# Reshaping a minibinder against a WG repeat-containing protein

The surface this binder covers is made mostly of loops, with a little strand and helix, and it mixes hydrophobic side chains with acidic groups and exposed backbone. It belongs to a WG repeat-containing protein from Duganella.

Target sequence: MMRRRLFFVMCLAVSGARAAEPSKAAVLSCLSAEAVSSSVTWKALPTEEIYSQDDYEGGFNATYYLSVQGKEIGYAEKGAVKGILFDHKIYPVDAARALPGFAIRPTELNPYVAEWGTVKDASGKFVCVSFPFGVLGQDGTFQKNRSAYLMSLTSQKNARILYSATGNIDLTKTSK

Starting minibinder, 80 residues: MERKRYYFKIGKREIEVDVEEDEDGRLHMDIETEKGVKSVIVTMDDDGLVKSIAYVGDDKVLLDDDEINVAFFLVKLIKR

Structure prediction before any mutation:
Amino acid sequence: MMRRRLFFVMCLAVSGARAAEPSKAAVLSCLSAEAVSSSVTWKALPTEEIYSQDDYEGGFNATYYLSVQGKEIGYAEKGAVKGILFDHKIYPVDAARALPGFAIRPTELNPYVAEWGTVKDASGKFVCVSFPFGVLGQDGTFQKNRSAYLMSLTSQKNARILYSATGNIDLTKTSK
Amino acid sequence: MERKRYYFKIGKREIEVDVEEDEDGRLHMDIETEKGVKSVIVTMDDDGLVKSIAYVGDDKVLLDDDEINVAFFLVKLIKR
Repeated sequence: MMRRRLFFVMCLAVSGARAAEPSKAAVLSCLSAEAVSSSVTWKALPTEEIYSQDDYEGGFNATYYLSVQGKEIGYAEKGAVKGILFDHKIYPVDAARALPGFAIRPTELNPYVAEWGTVKDASGKFVCVSFPFGVLGQDGTFQKNRSAYLMSLTSQKNARILYSATGNIDLTKTSK
Repeated sequence: MERKRYYFKIGKREIEVDVEEDEDGRLHMDIETEKGVKSVIVTMDDDGLVKSIAYVGDDKVLLDDDEINVAFFLVKLIKR
């Protein structure tokens, strides 16, 4: 017997209406700076130069990286306010929704050693950054404690930070 | 690898680093700042993360935060 598929075409027309809701695996892949499952891809964004600028707009200190989609991306902070810099705008990281189980409040973010990448899952493609946080040390243990931010950077809409995840990257491997 | 020099400006600080890779894959860095030159050896684990930054010779040398940031950035740039 033939199956009734009357609404099949209409559902595909609204795929963009999902508002680019990333999976948990995508957010964890951002945190670890590597794919944590086969359902996600992670790809490094090259950062061959890094520099800082005092007295950026509004009294922020900015750290810049290579361009993404032809636009500068970086990190900016002023006092306790921390933000992602994109296309001359600062997006506060406090706007991100914290991933359950990874909502540790980070201390000092370390922008010079951040991992920038793109994460792709079934919902879409995102730009992400994973900052080591806390006290820097010569033994490198700080590298495993990360605060990551997964972002939508569309040219047609306001860029926004969707999710954050803060925690130890060893915990992402237990989710397999 | 051949010895390479890198230049960084972090705020008002200027930091220069000469880097050379030895036969064991460790990076030897001479980090020059306004405080003088600090010489260290960087070792990595199997995942490419910094395992330690150690001195060359007997003197204990502590790196400040900017020096640590530059050293770790160079590891990622060179070893990616």

The binder's first helix lies across the target loops bearing Tyr112 and Leu136. Its first strand also meets target Tyr112, while its fifth runs beside target Gln138 and Gln143. Every structure and every effect on binding here is a computer prediction, not a measurement.

Each mutant is built on, and compared with, the working design, meaning the best so far.

## p.Ile53Thr + p.Leu63Gln + p.Phe72His

Binder Ile53 and Leu63 rest against target Gln138, and binder Phe72 sits among target Val113, Gly140, Phe142 and Gln143. Should the binder carry these replacements, its affinity is predicted to fall. The mutant cannot be placed reliably on the target. Making three hydrophobic side chains more polar plausibly costs packing, and the starting design stays.

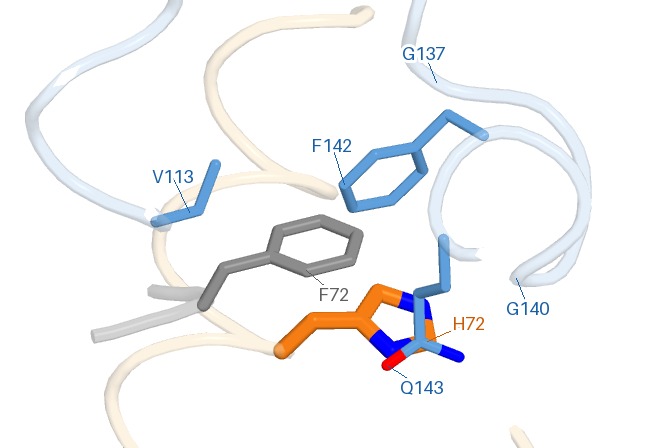
Binder p.Phe72His, with the old side chain gray, the new one orange, and target residues including Val113, Phe142 and Gln143 blue. In every panel, a dashed line is a polar contact in that particular model; the description keeps to bonds found in a majority of the models.

## p.Val50Leu + p.Asp65Arg + p.Asn69Gln

The backbone of binder Val50 hydrogen-bonds to target Gln143. On the binder's helix, Asp65 touches target Leu136 and Asn69 touches target Tyr112. Taken as a set, these replacements appear to favor binding in the model, and the mutant becomes the working design.

Binder Arg65 forms a salt bridge with target Glu108 and hydrogen-bonds to target Asn110 and the Leu109 backbone. Binder Gln69 bonds to the backbone of target Tyr112 and nestles among target Asn110, Val113 and Leu136, while binder Leu50 meets target Gly140. Longer polar side chains probably reach partners that shorter ones miss, though no single replacement can take the credit.

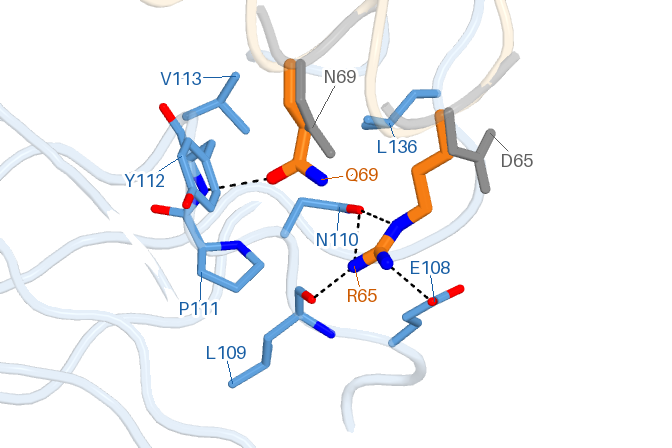
Binder p.Asn69Gln + p.Asp65Arg beside target Glu108 through Val113 and Leu136.

## p.Leu49Gln + p.Gln69Ile + p.Arg80Ala

Binder Leu49 leans on target Gln143 and Lys144, binder Gln69 bonds to target Tyr112, and binder Arg80 has no lasting partner. According to the structural model, the combination greatly decreases binding. No dependable complex emerges, but isoleucine cannot supply glutamine's side-chain hydrogen bond, which may be part of the cost.

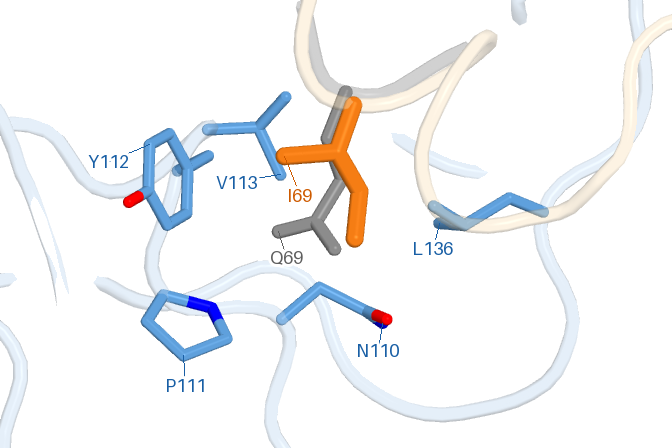
Binder p.Gln69Ile, overlaid on the earlier design's pose, near target Asn110, Tyr112 and Leu136.

## p.Lys51Ile + p.Ile68Ala + p.Gln69Ile

Binder Lys51 grazes target Asp139, binder Ile68 fits against target Leu136, Gln138 and Phe142, and binder Gln69 holds the target's Tyr112 loop. Here the computed call is that binding is sharply down. The mutant's placement is uncertain. Alanine may leave a hydrophobic gap just as the neighboring position loses its hydrogen bond.

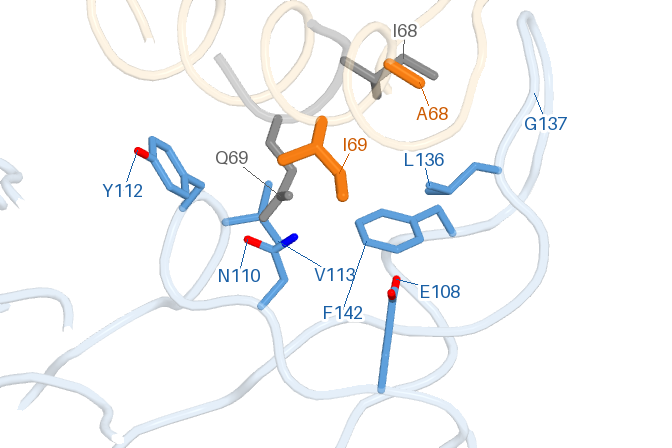
Binder p.Gln69Ile + p.Ile68Ala with target Tyr112, Leu136 and Phe142.

## p.Leu50Phe + p.Leu63Ile + p.Arg80His

Binder Leu50 contacts target Gly140 and Gln143, binder Leu63 holds target Gln138 by packing and a backbone hydrogen bond, and binder Arg80 remains unengaged. Once these replacements are introduced, the predicted interaction weakens greatly.

Binder Phe50 keeps leucine's contacts, but binder Ile63 lets go of the target. Binder Ile68 loses target Gln138 and Phe142, although binder Tyr55 picks up the former. Isoleucine's branching near the backbone may unsettle the binder's loop, or the bulky phenylalanine may displace its neighbors.

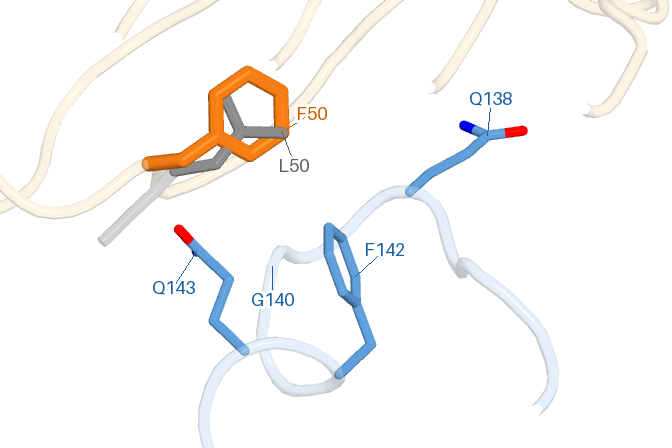
Binder p.Leu50Phe near target Gln138, Gly140, Phe142 and Gln143.

## p.Ile10Arg

Ile10, in the binder's first strand, lies against target Tyr112. Should the binder carry arginine here, its affinity is expected to fall steeply. Arginine still touches the ring, but binder Gly11 loses its bond to target Ser52. Binder Ile53 and Leu63 stop packing against target Gln138, which gains a bond from binder Tyr55. A long, charged side chain seems to shift how the whole binder sits.

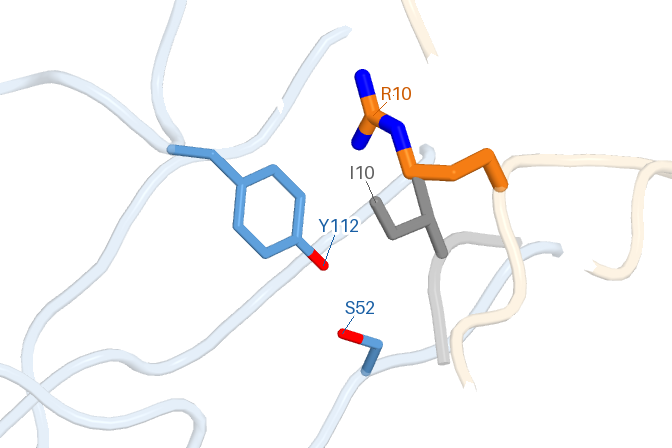
Binder p.Ile10Arg with target Ser52 and Tyr112.

## p.Phe8Ile + p.Ile10Val + p.Leu62Glu

Binder Phe8 only brushes target Ile50 and Tyr112, binder Ile10 rests on that tyrosine, and binder Leu62 skims target Gln138. Taken together, the replacements are predicted to favor binding, and all are carried forward.

Binder Ile8 and Val10 now both pack against target Tyr112, while binder Glu62 stays peripheral. Compact, branched side chains suit strands and may fit the ring better, though their contribution is not isolated.

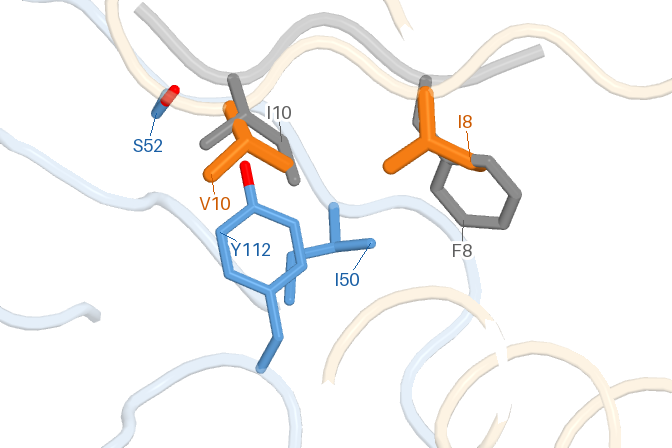
Binder p.Ile10Val + p.Phe8Ile beside target Ile50, Ser52 and Tyr112.

## p.Ala54Gln + p.Glu62Ser + p.Lys76Tyr

Binder Lys76 makes a salt bridge with target Glu115, whereas binder Ala54 and Glu62 make little or no contact. According to the model, this mutant binds much less well. It has no trustworthy bound arrangement, but removing the positive charge opposite target Glu115 is a reasonable suspect.

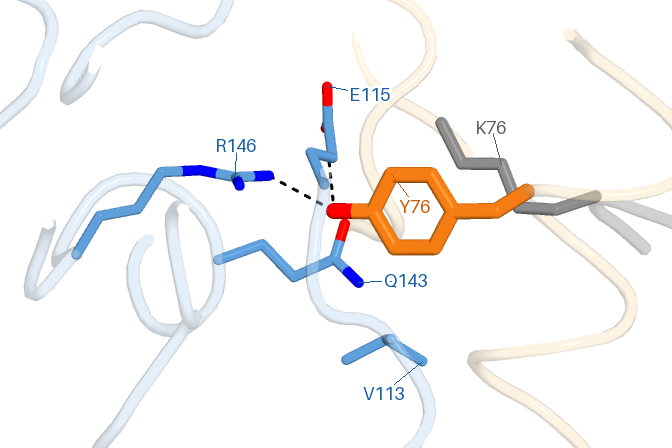
Binder p.Lys76Tyr among target Val113, Glu115, Gln143 and Arg146.

## p.Gly48Gln + p.Glu62Tyr + p.Lys76Tyr

Binder Gly48 has no regular partner, binder Glu62 hardly reaches target Gln138, and binder Lys76 pairs with target Glu115. The call for this set is that predicted binding is far down. The geometry is again unresolved. The shared loss of lysine points toward the salt bridge, although binder Glu62 also changes in both mutants.

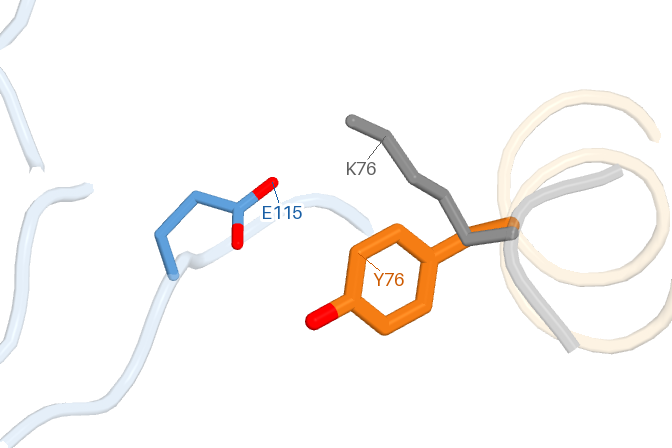
Binder p.Lys76Tyr, superimposed on the earlier design's pose, with target Glu115.

## p.Lys9Arg + p.Arg65Asp + p.Gln69Met

The backbone of binder Lys9 bonds to target Ser52 and Tyr112, and binder Arg65 and Gln69 engage the target loop from Glu108 to Val113. Once the replacements are made, the modelled interaction weakens severely, leaving no credible placement. Aspartate would likely repel target Glu108, and methionine lacks glutamine's hydrogen-bonding amide.

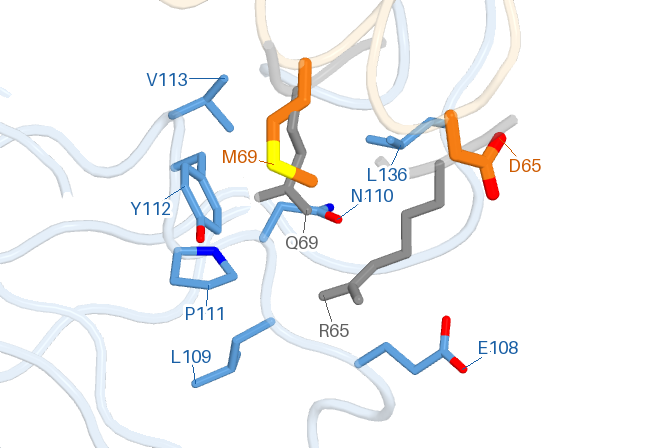
Binder p.Gln69Met + p.Arg65Asp with target Glu108, Asn110, Tyr112 and Leu136.

## p.Phe73Met

Phe73, on the binder's helix, covers target Thr47 and Ile50. Should the binder carry methionine instead, its computed affinity will drop a long way. Methionine contacts target Tyr112 in place of that patch, and backbone hydrogen bonds rearrange, with binder Val61 and Leu63 losing theirs to target Gln138. A broad, rigid ring probably seats the helix better than a flexible chain does.

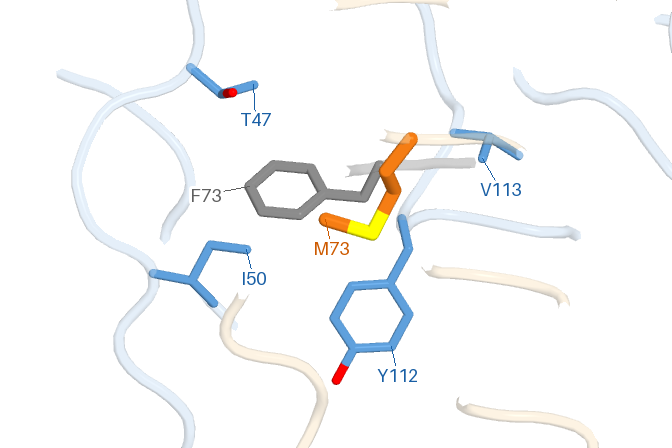
Binder p.Phe73Met near target Thr47, Ile50, Tyr112 and Val113.

## p.Leu63His

From a binder loop, Leu63 holds target Gln138 by packing and a backbone bond. Taken on its own, p.Leu63His appears in the prediction to disfavor binding strongly. There is no reliable complex to inspect. Since glutamine and isoleucine here also belong to poorer mutants, leucine's shape may matter as well as its hydrophobicity.

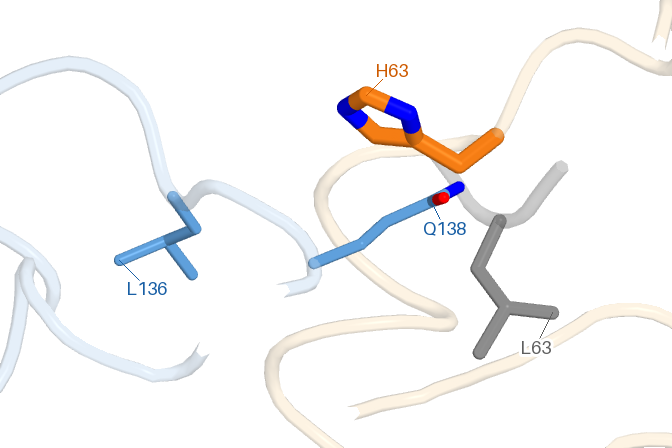
Binder p.Leu63His with target Leu136 and Gln138.

## p.Val10Ile + p.Val61Ser + p.Phe72Glu

Binder Val10 touches target Tyr112, the backbone of binder Val61 bonds to target Gln138, and binder Phe72 lies on target Gln143. According to the structural model, binding decreases greatly, and the binder's position becomes uncertain. Earlier working designs accommodate binder Ile10, so suspicion falls on the other replacements, especially the exchange of an interface ring for a charge.

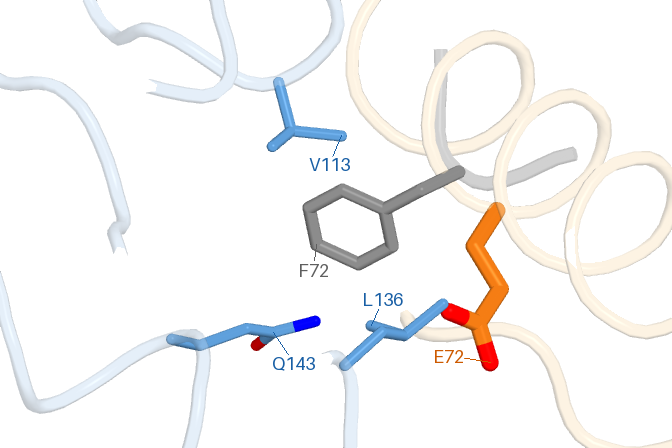
Binder p.Phe72Glu among target Val113, Leu136 and Gln143.

## p.Val10Arg + p.Glu62Gln + p.Arg65Asp

Binder Val10 meets target Tyr112, binder Glu62 grazes target Gln138, and binder Arg65 pairs with target Glu108. The computed call is a large drop in binding. Binder Asp65 keeps only a faint contact with target Leu136, and binder Ile68 loses target Phe142. The missing salt bridge probably matters, but binder Arg10, still against the tyrosine, has already proved unfavorable alone.

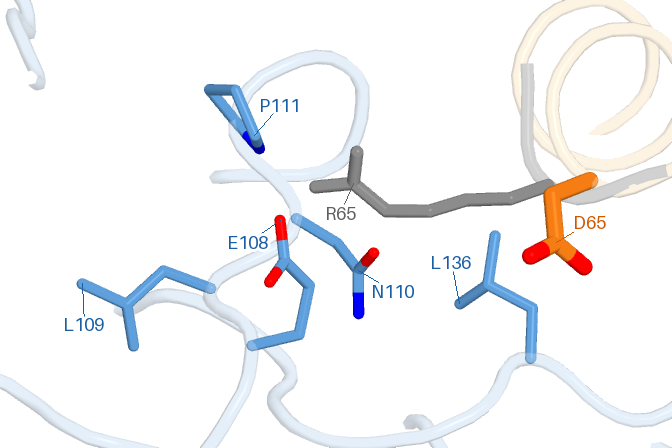
Binder p.Arg65Asp beside target Glu108, Leu109, Asn110 and Leu136.

## p.Arg65Gln + p.Phe73Trp + p.Lys76Asn

Binder Arg65 and Lys76 bridge to target Glu108 and Glu115, and binder Phe73 covers target Thr47 and Ile50. Once all three are replaced, the interaction is predicted to weaken.

Both salt bridges vanish. Binder Gln65 does bond to the backbone of target Leu136, and binder Trp73 spans target Ile50 and Tyr112, which may explain why the loss is not larger.

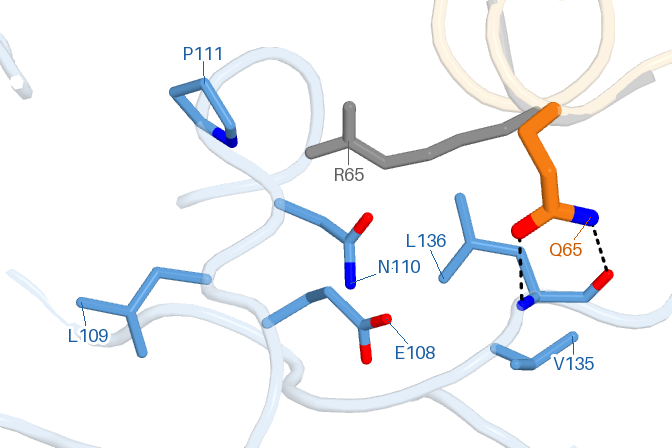
Binder p.Arg65Gln with target Glu108, Asn110, Val135 and Leu136.

## p.Lys12Asn + p.Gly48Thr + p.Gln69Ile

Binder Lys12 touches target Asp54, binder Gly48 lacks a consistent contact, and binder Gln69 bonds to target Tyr112. Should the binder carry this set, its predicted affinity will fall sharply. No convincing complex results. Every mutant with a hydrophobic residue at binder position 69 fares badly, suggesting that the amide matters, although other replacements always accompany it.

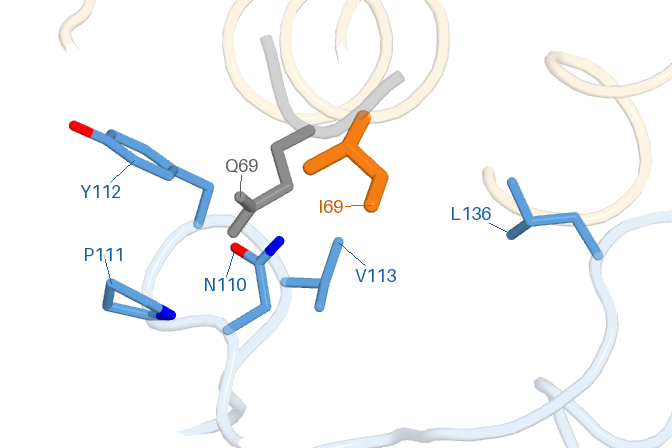
Binder p.Gln69Ile near target Asn110, Tyr112, Val113 and Leu136.

## p.Ile68Met

Binder Ile68 nestles against target Leu136, Gln138 and Phe142. By itself, p.Ile68Met is predicted to disfavor binding heavily. Methionine retains only target Leu136, and binder Leu63 stops packing against target Gln138. With the alanine mutant also poorer, this site seems to need isoleucine's branched bulk.

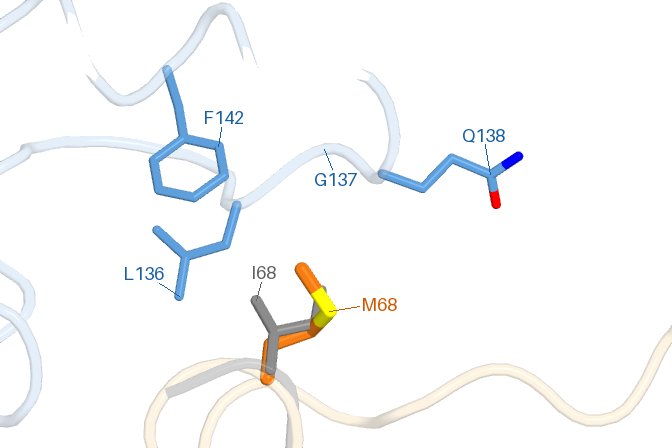
Binder p.Ile68Met among target Leu136, Gly137, Gln138 and Phe142.

## p.Ser52Ala

Ser52, in the binder's fifth strand, makes only glancing contact with target Gln138. According to the structural model, p.Ser52Ala increases binding, and it is kept.

Binder Ala52 packs against target Gln138 and forms a backbone-to-backbone hydrogen bond with it. Binder Leu49, Lys51 and Ile68 gain packing with target Lys144, Asp139 and Gly137 respectively, though binder Val61 loses its bond to target Gln138. Removing the hydroxyl probably lets the strand settle closer to the target loop.

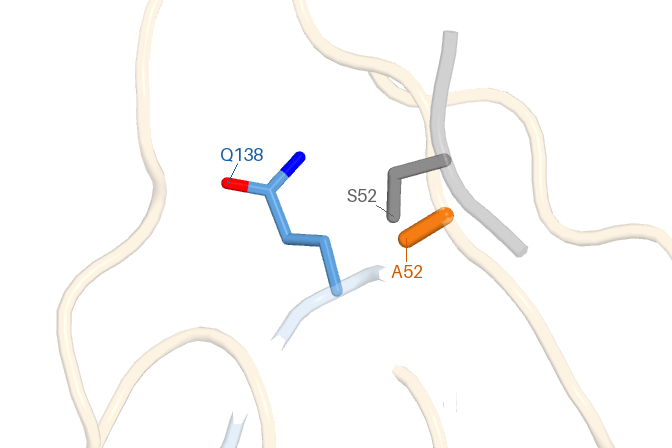
Binder p.Ser52Ala with target Gln138.

## The final design

This last mutant is the best overall, with far better predicted binding than the start. It carries p.Phe8Ile + p.Ile10Val + p.Val50Leu + p.Ser52Ala + p.Leu62Glu + p.Asp65Arg + p.Asn69Gln.

Final sequence: MERKRYYIKVGKREIEVDVEEDEDGRLHMDIETEKGVKSVIVTMDDDGLLKAIAYVGDDKVELDRDEIQVAFFLVKLIKR

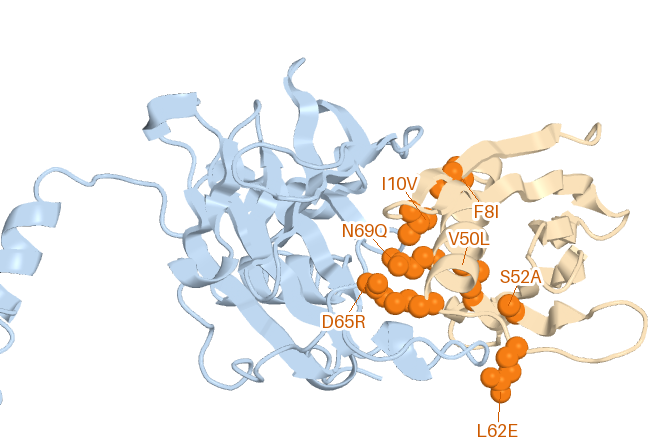
The whole final complex, with the target pale blue, the binder pale orange and side chains that differ from the start as orange spheres.

## What this target wants from a binder

The predictions favor a helix that combines close hydrophobic fit with long polar side chains. Its packing comes from branched Ile68 against target Leu136 and Phe142, aromatic Phe72 against target Phe142 and Gln143, and aromatic Phe73 over target Thr47 and Ile50. Positive charges at binder positions 65 and 76 meet target Glu108 and Glu115, and binder Gln69 reaches the backbone of target Tyr112. The evidence for these polar positions and for binder Phe72 comes only from combined replacements.

Beyond the helix, the predictions favor compact hydrophobic residues at binder positions 8 and 10 against target Tyr112, with binder Ala52 and Leu63 holding target Gln138. On the binder, they argue against arginine at 10, acids at 65 or 72, hydrophobic residues at 69 and loss of the charge at 76. Even conservative-looking replacements call for caution, since methionine at either 68 or 73 is enough to reduce predicted binding greatly.